Biochemist: The target is an SHSP domain-containing protein: MAFARWDPIRDLLAIQQRLAQFAPGPTGWVPPVDLHETAEQYILIAEVPGLQRDDLEIRLHDGHLVLSGVRREPPVACEQYHRIERGHGSFSRTFHLPLPVDADRIVADLRDGVLTISCPKSDSVSRRIQVK

The starting minibinder is: HHHHDGGELLYESEPIQFKNLNFQVVVLQYGDEKRLSINIRVNDWKFIIEYSKVERLEDVEFDRSTGLLYIDFRRDGKIVRARINLEYMAENAQ

In silico complex, binder last:
Amino acid sequence: MAFARWDPIRDLLAIQQRLAQFAPGPTGWVPPVDLHETAEQYILIAEVPGLQRDDLEIRLHDGHLVLSGVRREPPVACEQYHRIERGHGSFSRTFHLPLPVDADRIVADLRDGVLTISCPKSDSVSRRIQVK
Amino acid sequence: HHHHDGGELLYESEPIQFKNLNFQVVVLQYGDEKRLSINIRVNDWKFIIEYSKVERLEDVEFDRSTGLLYIDFRRDGKIVRARINLEYMAENAQ
Repeated sequence: MAFARWDPIRDLLAIQQRLAQFAPGPTGWVPPVDLHETAEQYILIAEVPGLQRDDLEIRLHDGHLVLSGVRREPPVACEQYHRIERGHGSFSRTFHLPLPVDADRIVADLRDGVLTISCPKSDSVSRRIQVK
Repeated sequence: HHHHDGGELLYESEPIQFKNLNFQVVVLQYGDEKRLSINIRVNDWKFIIEYSKVERLEDVEFDRSTGLLYIDFRRDGKIVRARINLEYMAENAQ
């Protein structure tokens, strides 16, 4: 789409948008994630090599499970890079859980760079406690 | 240590030792969406449980006999109780 008037700020933003879709930058890493469902629970499995518990944050909000964290740059000092394929930086992944879950029974396990989050479904025959 | 951006602090526990757990609970409210944010740090895990349309926080209680954390809040004119089992969250209940 042609601009009606030249505007350097708009041009820079348009260029930035085109570059962003061309290639992800080194800070564009997100973990690979599978979301499984059984009759009793949702199970999220994420590959987060090199991350520690303190690098991760698990949020449950209105039926959405949010996994966020940070993948730090390697602590290697170097004069130049020859190939950069590993991403780093902050990430956030959001997953909709179609059925209600018991937030108070969420379980997380991090083992060998694999994060497992278990979200038990609410008992469909359980009544919600309504306090007058 | 305080990095509660944007939220109103409603409750902050002392660091608590229970069995093999070290935990702290911080409850924030974000006023423009009436969002209650229950921030739990347990043995280096960071869990956040959020509820929408919360009118106010009523109570926070940790029951040492059961290891359960109770958070009572008012929503739609009713008191809702969130019951959180810290041992399950920390994966090391065994």

Structural biologist: Every structure here, and every gain, loss or unchanged result, is computed rather than measured.

Biochemist: Binder K46 touches target D54 and E57 and hydrogen-bonds to the backbones of D54 and I58. Is K46R a gain, a loss or neutral?

Structural biologist: Neutral, as predicted binding goes, so the starting design remains the parent. Arginine adds a hydrogen bond to the backbone of target L56, without evident benefit.

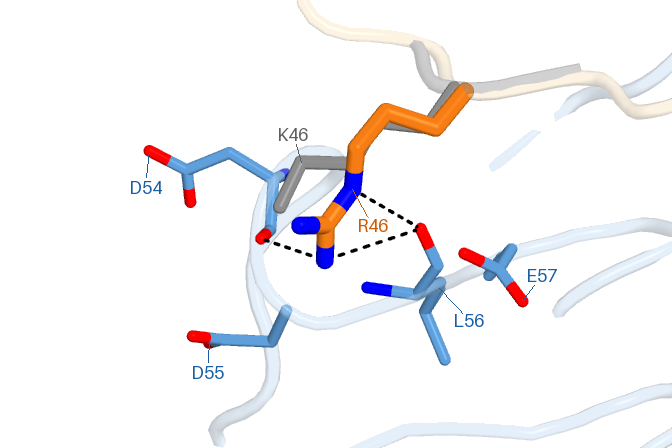
K46R beside target D54, L56 and E57, with the old side chain gray, the new one orange and target residues blue. Here and below, any dashes link polar atoms that lie close in one sampled model; the text counts only contacts that most of the models share.

Biochemist: Binder I49 rests against target A103. Does changing it along with position 46, in K46E+I49E, tend to improve or spoil binding?

Structural biologist: It is predicted to spoil it badly, leaving no reliable pose. E46 may repel target D54 and E57, while E49 puts charge at a nonpolar contact, but this mutant cannot separate the two.

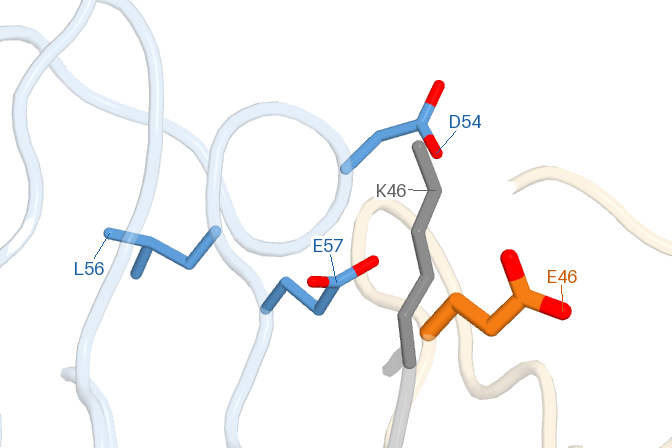
K46E overlaid on the parent's pose, near target D54, L56 and E57.

Biochemist: Binder E50 forms a salt bridge with target R59, hydrogen-bonds to H61 and pairs backbones with L60. Is E50Y a gain or a loss?

Structural biologist: Seemingly a large loss, with no dependable pose predicted. Tyrosine removes the charge that complements target R59 and may be too bulky.

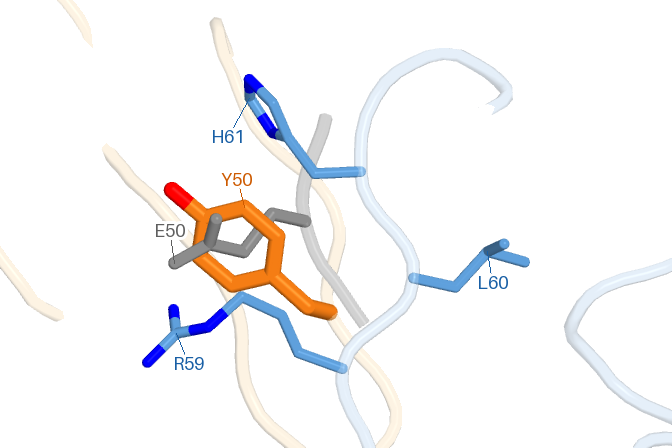
E50Y overlaid on the parent's pose, near target R59, L60 and H61.

Biochemist: Binder loop residue N43 hydrogen-bonds through its backbone to target R53. Is N43K+E50P expected to increase affinity?

Structural biologist: No; a large decrease is expected, and the pose is uncertain. Proline lacks the amide hydrogen used in strand pairing, though lysine near target R53 could also hurt.

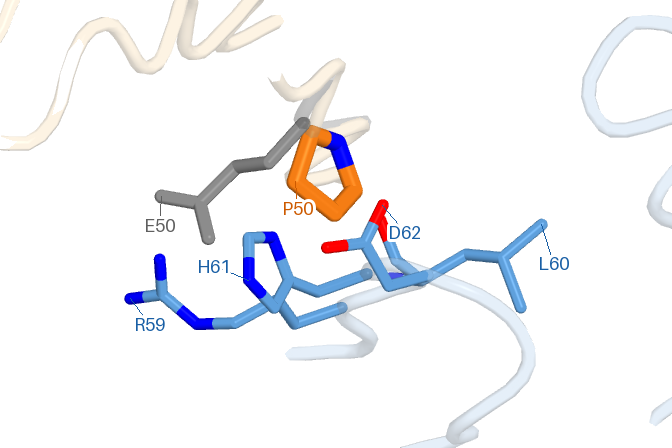
E50P overlaid on the parent's pose, near target R59 through D62.

Biochemist: E50S puts a small hydroxyl in place of the acid facing target R59. Keep or toss?

Structural biologist: Toss; predicted binding worsens sharply. Serine still pairs with target L60 and touches H61, but the pose shifts, probably because the salt bridge and the hydrogen bond to H61 are gone.

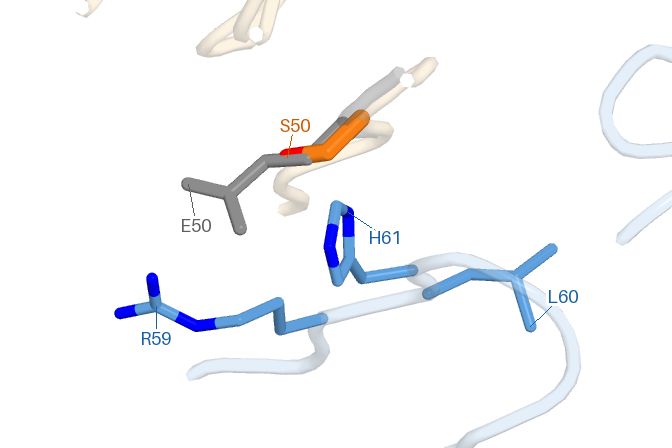
E50S beside target R59, L60 and H61.

Biochemist: Binder E91, in the helix, has no steady target contact. How would you label E50S+E91D?

Structural biologist: A predicted loss, though milder than E50S alone. S50 again lacks the salt bridge, and D91 makes no steady contact. A backbone hydrogen bond to target H61 and a new bridge from binder R75 to target D62 may partly compensate.

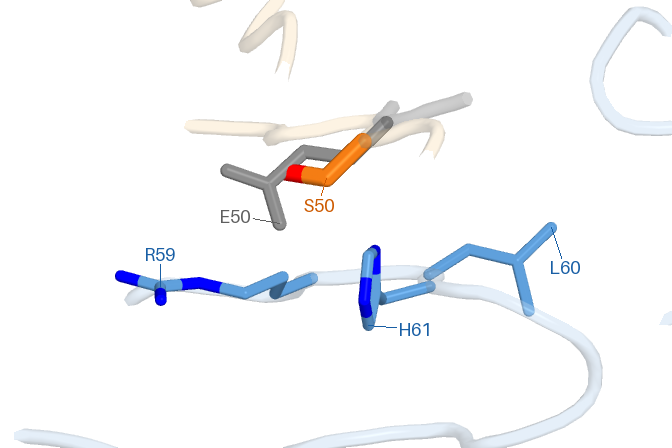
E50S in the double mutant, beside target R59, L60 and H61.

Biochemist: Does E50T, at that same contact with target R59 and H61, tend to help or harm?

Structural biologist: It harms modelled binding greatly, and no trustworthy pose emerges. Threonine generally suits strands, so the missing charge is a likelier cause.

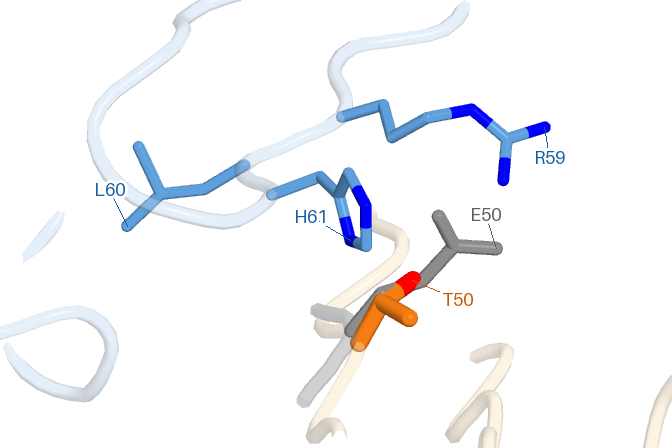
E50T beside target R59, L60 and H61.

Biochemist: Is I49E alone, at the contact with target A103, a gain or a loss?

Structural biologist: Apparently a large loss, with no convincing complex predicted. This substitution is damaging even without K46E, plausibly because a carboxylate gives up water to sit against a nonpolar surface.

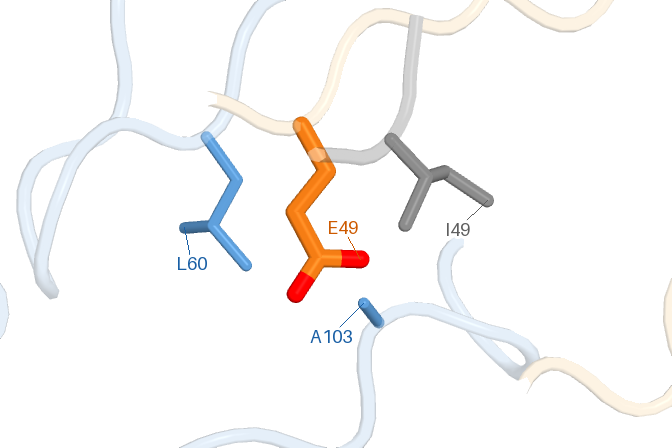
I49E beside target L60 and A103.

Biochemist: E50P+E91V changes both the partner of target R59 and the helix position without steady contacts. Should affinity rise?

Structural biologist: No; a steep fall is expected, with the pose unresolved. Both proline mutants fare badly, consistent with lost charge and disrupted pairing to target L60, although neither isolates proline.

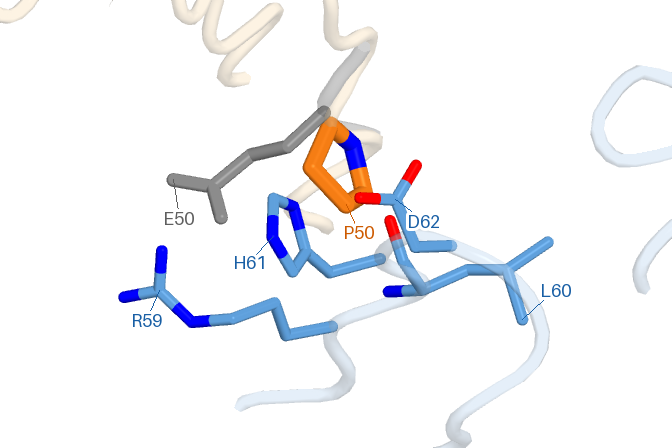
E50P from this mutant overlaid on the parent's pose, near target R59 through D62.

Biochemist: Binder W45 nestles among target R53, I58, A108, D109, L110 and L115. W45E: keep or toss?

Structural biologist: Toss; computed binding is far worse, and the binder cannot be placed reliably. A smaller, charged side chain presumably cannot replace the indole in this largely hydrophobic pocket.

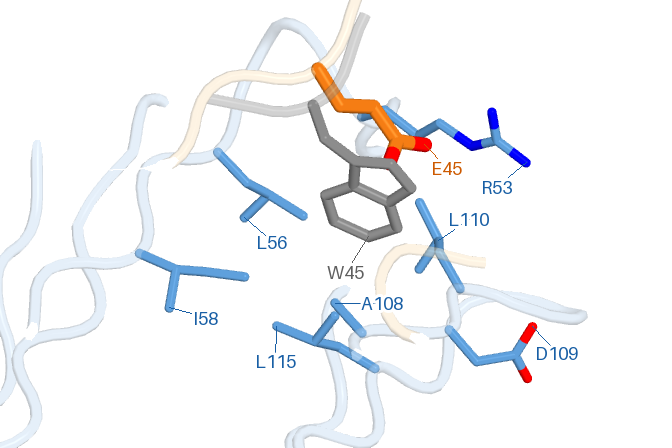
W45E overlaid on the parent's pose, among target R53, I58, A108, L110 and L115.

Biochemist: K46R+E50D alters the contacts with target D54 and E57 and with R59 and H61. Gain, loss or neutral?

Structural biologist: A predicted gain, and this becomes the parent. R46 reaches the backbone of target L56, while D50 retains the bonds to R59, L60 and H61. Binder S52 loses its hydrogen bond to target D62, and binder R83 its bridge to target D104. Since K46R alone is neutral, the shorter acid probably helps, by itself or together with arginine.

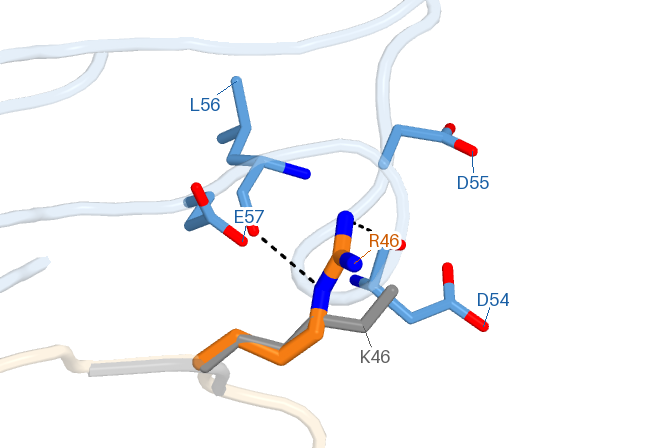
K46R in the double mutant, beside target D54, L56 and E57.

Biochemist: Binder D44 lies against target R53, and binder R83 now only grazes target D104. Does D44Y+R83Q tend to improve or spoil binding?

Structural biologist: It seems to do neither in the predictions, so the parent stays. Y44 touches target R53 and makes a backbone hydrogen bond with D54, while Q83 hardly reaches D104. Neither original charge looks essential, though opposing effects could cancel.

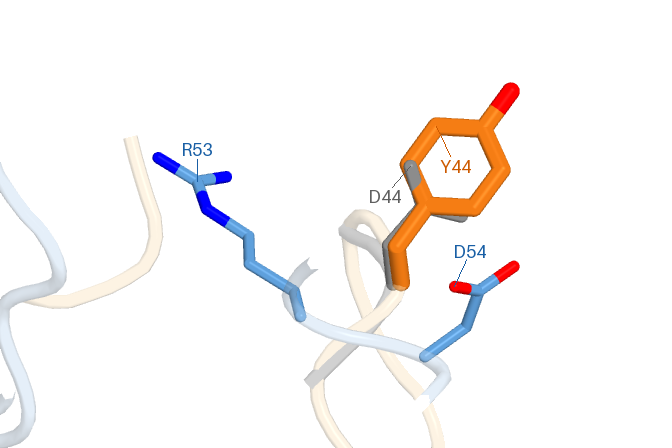
D44Y beside target R53 and D54.

Biochemist: Binder R46 bonds to the backbones of target D54 and L56, and binder Y88 leans on target R105 and V107. Is R46K+Y88F a gain or a loss?

Structural biologist: Seemingly a wash for predicted binding, so the pair is not carried forward. Lysine gives up the bond to target L56, and phenylalanine touches R105 but no longer V107.

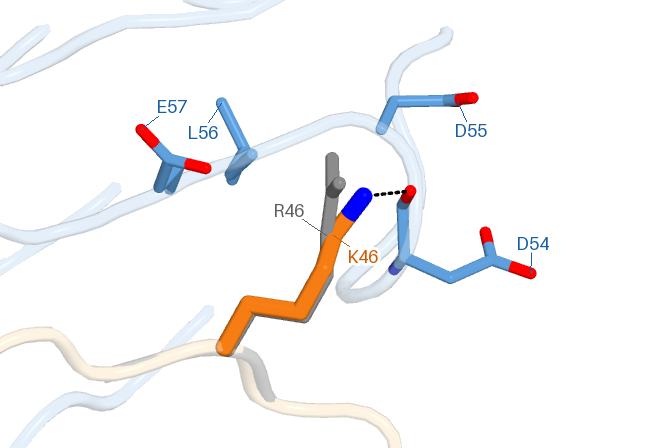
R46K beside target D54, L56 and E57.

Biochemist: Is E91V alone, where the glutamate has no lasting target contact, expected to increase affinity?

Structural biologist: No; no change is expected. Valine makes no lasting contact either, which points to proline as the problem in E50P+E91V.

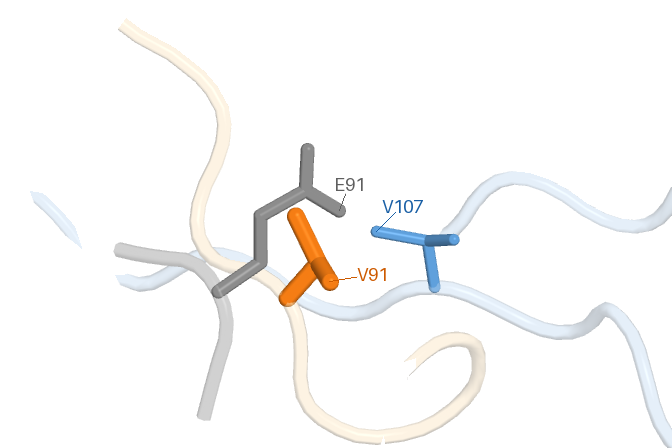
E91V shown with target V107.

Biochemist: Y88F alone removes the hydroxyl from the ring against target R105 and V107. Keep or toss?

Structural biologist: Keep; predicted binding improves, making this the parent. F88 retains only the contact with target R105, while binder N92 gains a backbone hydrogen bond with target A108, perhaps because the helix settles differently. The neutral result for R46K+Y88F suggests that R46 helps in this background.

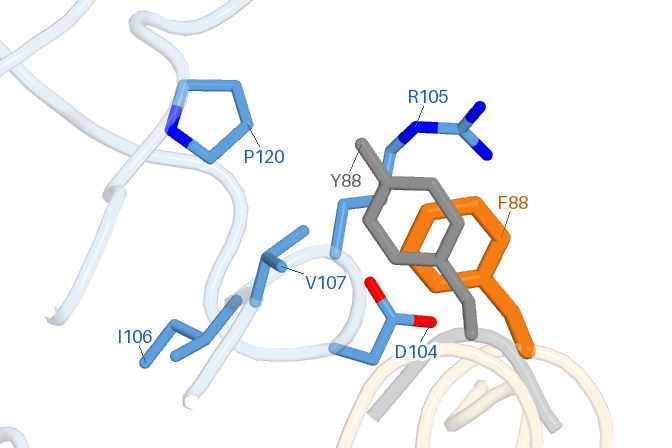
Y88F beside target D104, R105 and V107.

Biochemist: In this parent, binder D44 touches target R53 and pairs backbones with D54. What label does D44L get?

Structural biologist: A computed gain, so it is the new parent. Leucine stays against target R53 without the D54 bond. Binder F47 gains contact with target I106, while binder N92 and Q94 lose backbone bonds to target A108. Better nonpolar packing may contribute, but these mixed changes do not clearly explain the gain.

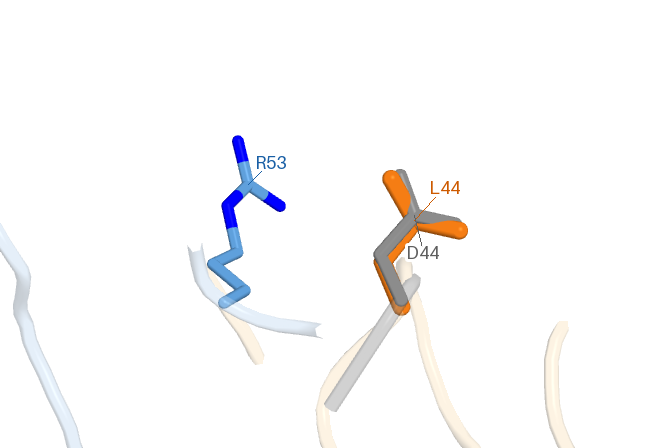
D44L beside target R53.

Biochemist: Binder R83 only brushes target D104 and Q130. Does R83H tend to help or harm?

Structural biologist: It tends to harm predicted binding. Histidine still brushes target D104, and binder N92 gains contact with target V107, but binder F47 loses target I106. The cost may therefore be indirect.

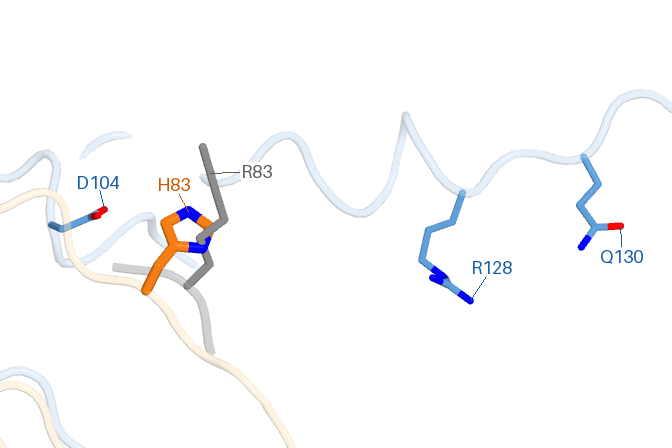
R83H shown with target D104, R128 and Q130.

Biochemist: Binder I48 lies across target E57 and R59 and pairs backbones with I58 and L60. Is W45R+I48V, which also replaces the pocket tryptophan, a gain or a loss?

Structural biologist: Seemingly a heavy loss, with no credible pose predicted. As with W45E, charge in the pocket is a likely cause, but valine's share is unknown.

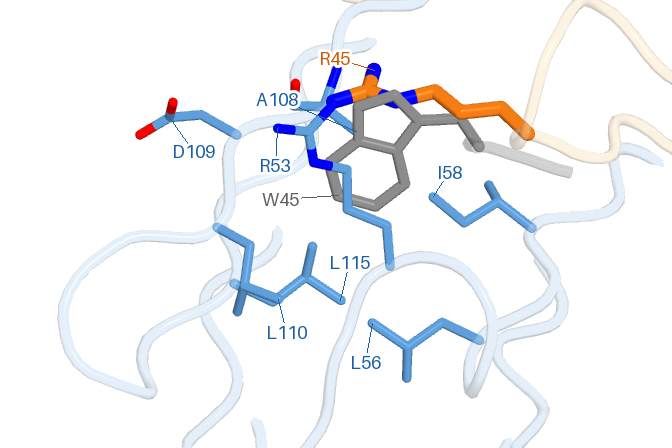
W45R overlaid on the parent's pose, among target R53, I58, A108, L110 and L115.

Biochemist: Is I48F, at that same spot over target E57 and R59, expected to raise affinity?

Structural biologist: No; a large decrease is expected. Phenylalanine keeps those contacts and the backbone pairing, and binder S37 and R46 even gain bonds to target R59 and E57, respectively. Binder N85 loses contact with target D104. The ring may crowd its neighbors, but the contacts do not explain so large a drop.

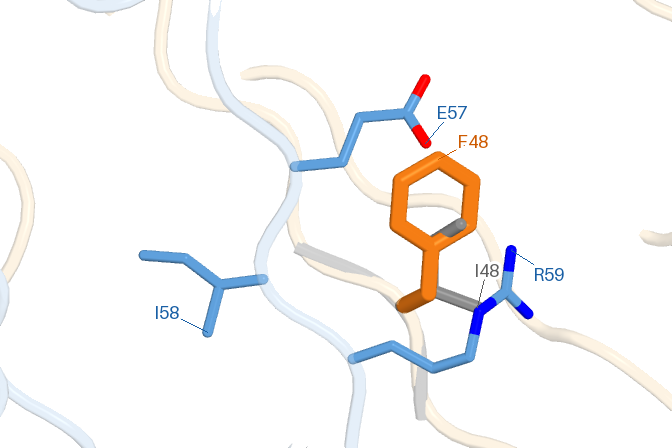
I48F beside target E57, I58 and R59.

Biochemist: Which design is best overall?

Structural biologist: The one carrying D44L+K46R+E50D+Y88F, predicted to bind far better than the start: HHHHDGGELLYESEPIQFKNLNFQVVVLQYGDEKRLSINIRVNLWRFIIDYSKVERLEDVEFDRSTGLLYIDFRRDGKIVRARINLEFMAENAQ

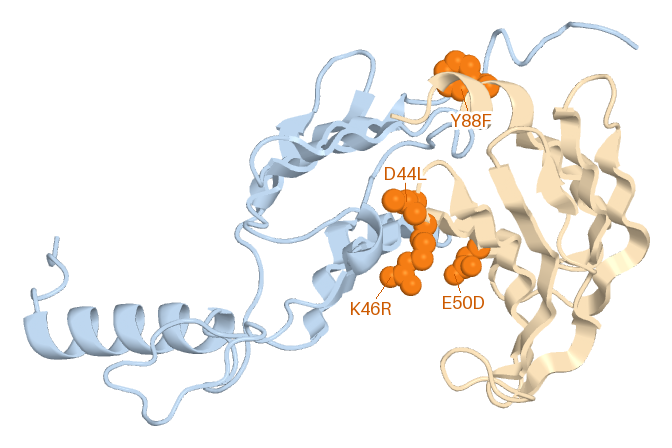
The final complex, with the target pale blue, the binder pale orange and the side chains that differ from the start as orange spheres.

Biochemist: What does this target want from a binder?

Structural biologist: The predictions favor a binder strand, residues 45 to 50, paired with the backbone of target I58 and L60. At one end, W45 fills the pocket lined by target I58, A108, L110 and L115. At the other, an acid at 50 meets target R59 and H61, preferably aspartate combined with binder R46. Between them, binder F47, I48 and I49 supply nonpolar packing. At the edges, the models prefer leucine at 44 against target R53 and phenylalanine at 88 against target R105, while binder position 91 seems tolerant.

They disfavor charge at binder position 45, glutamate at 49, phenylalanine at 48, histidine at 83 and every uncharged replacement tried at 50. Extra hydrogen bonds alone do not reliably signal better predicted binding.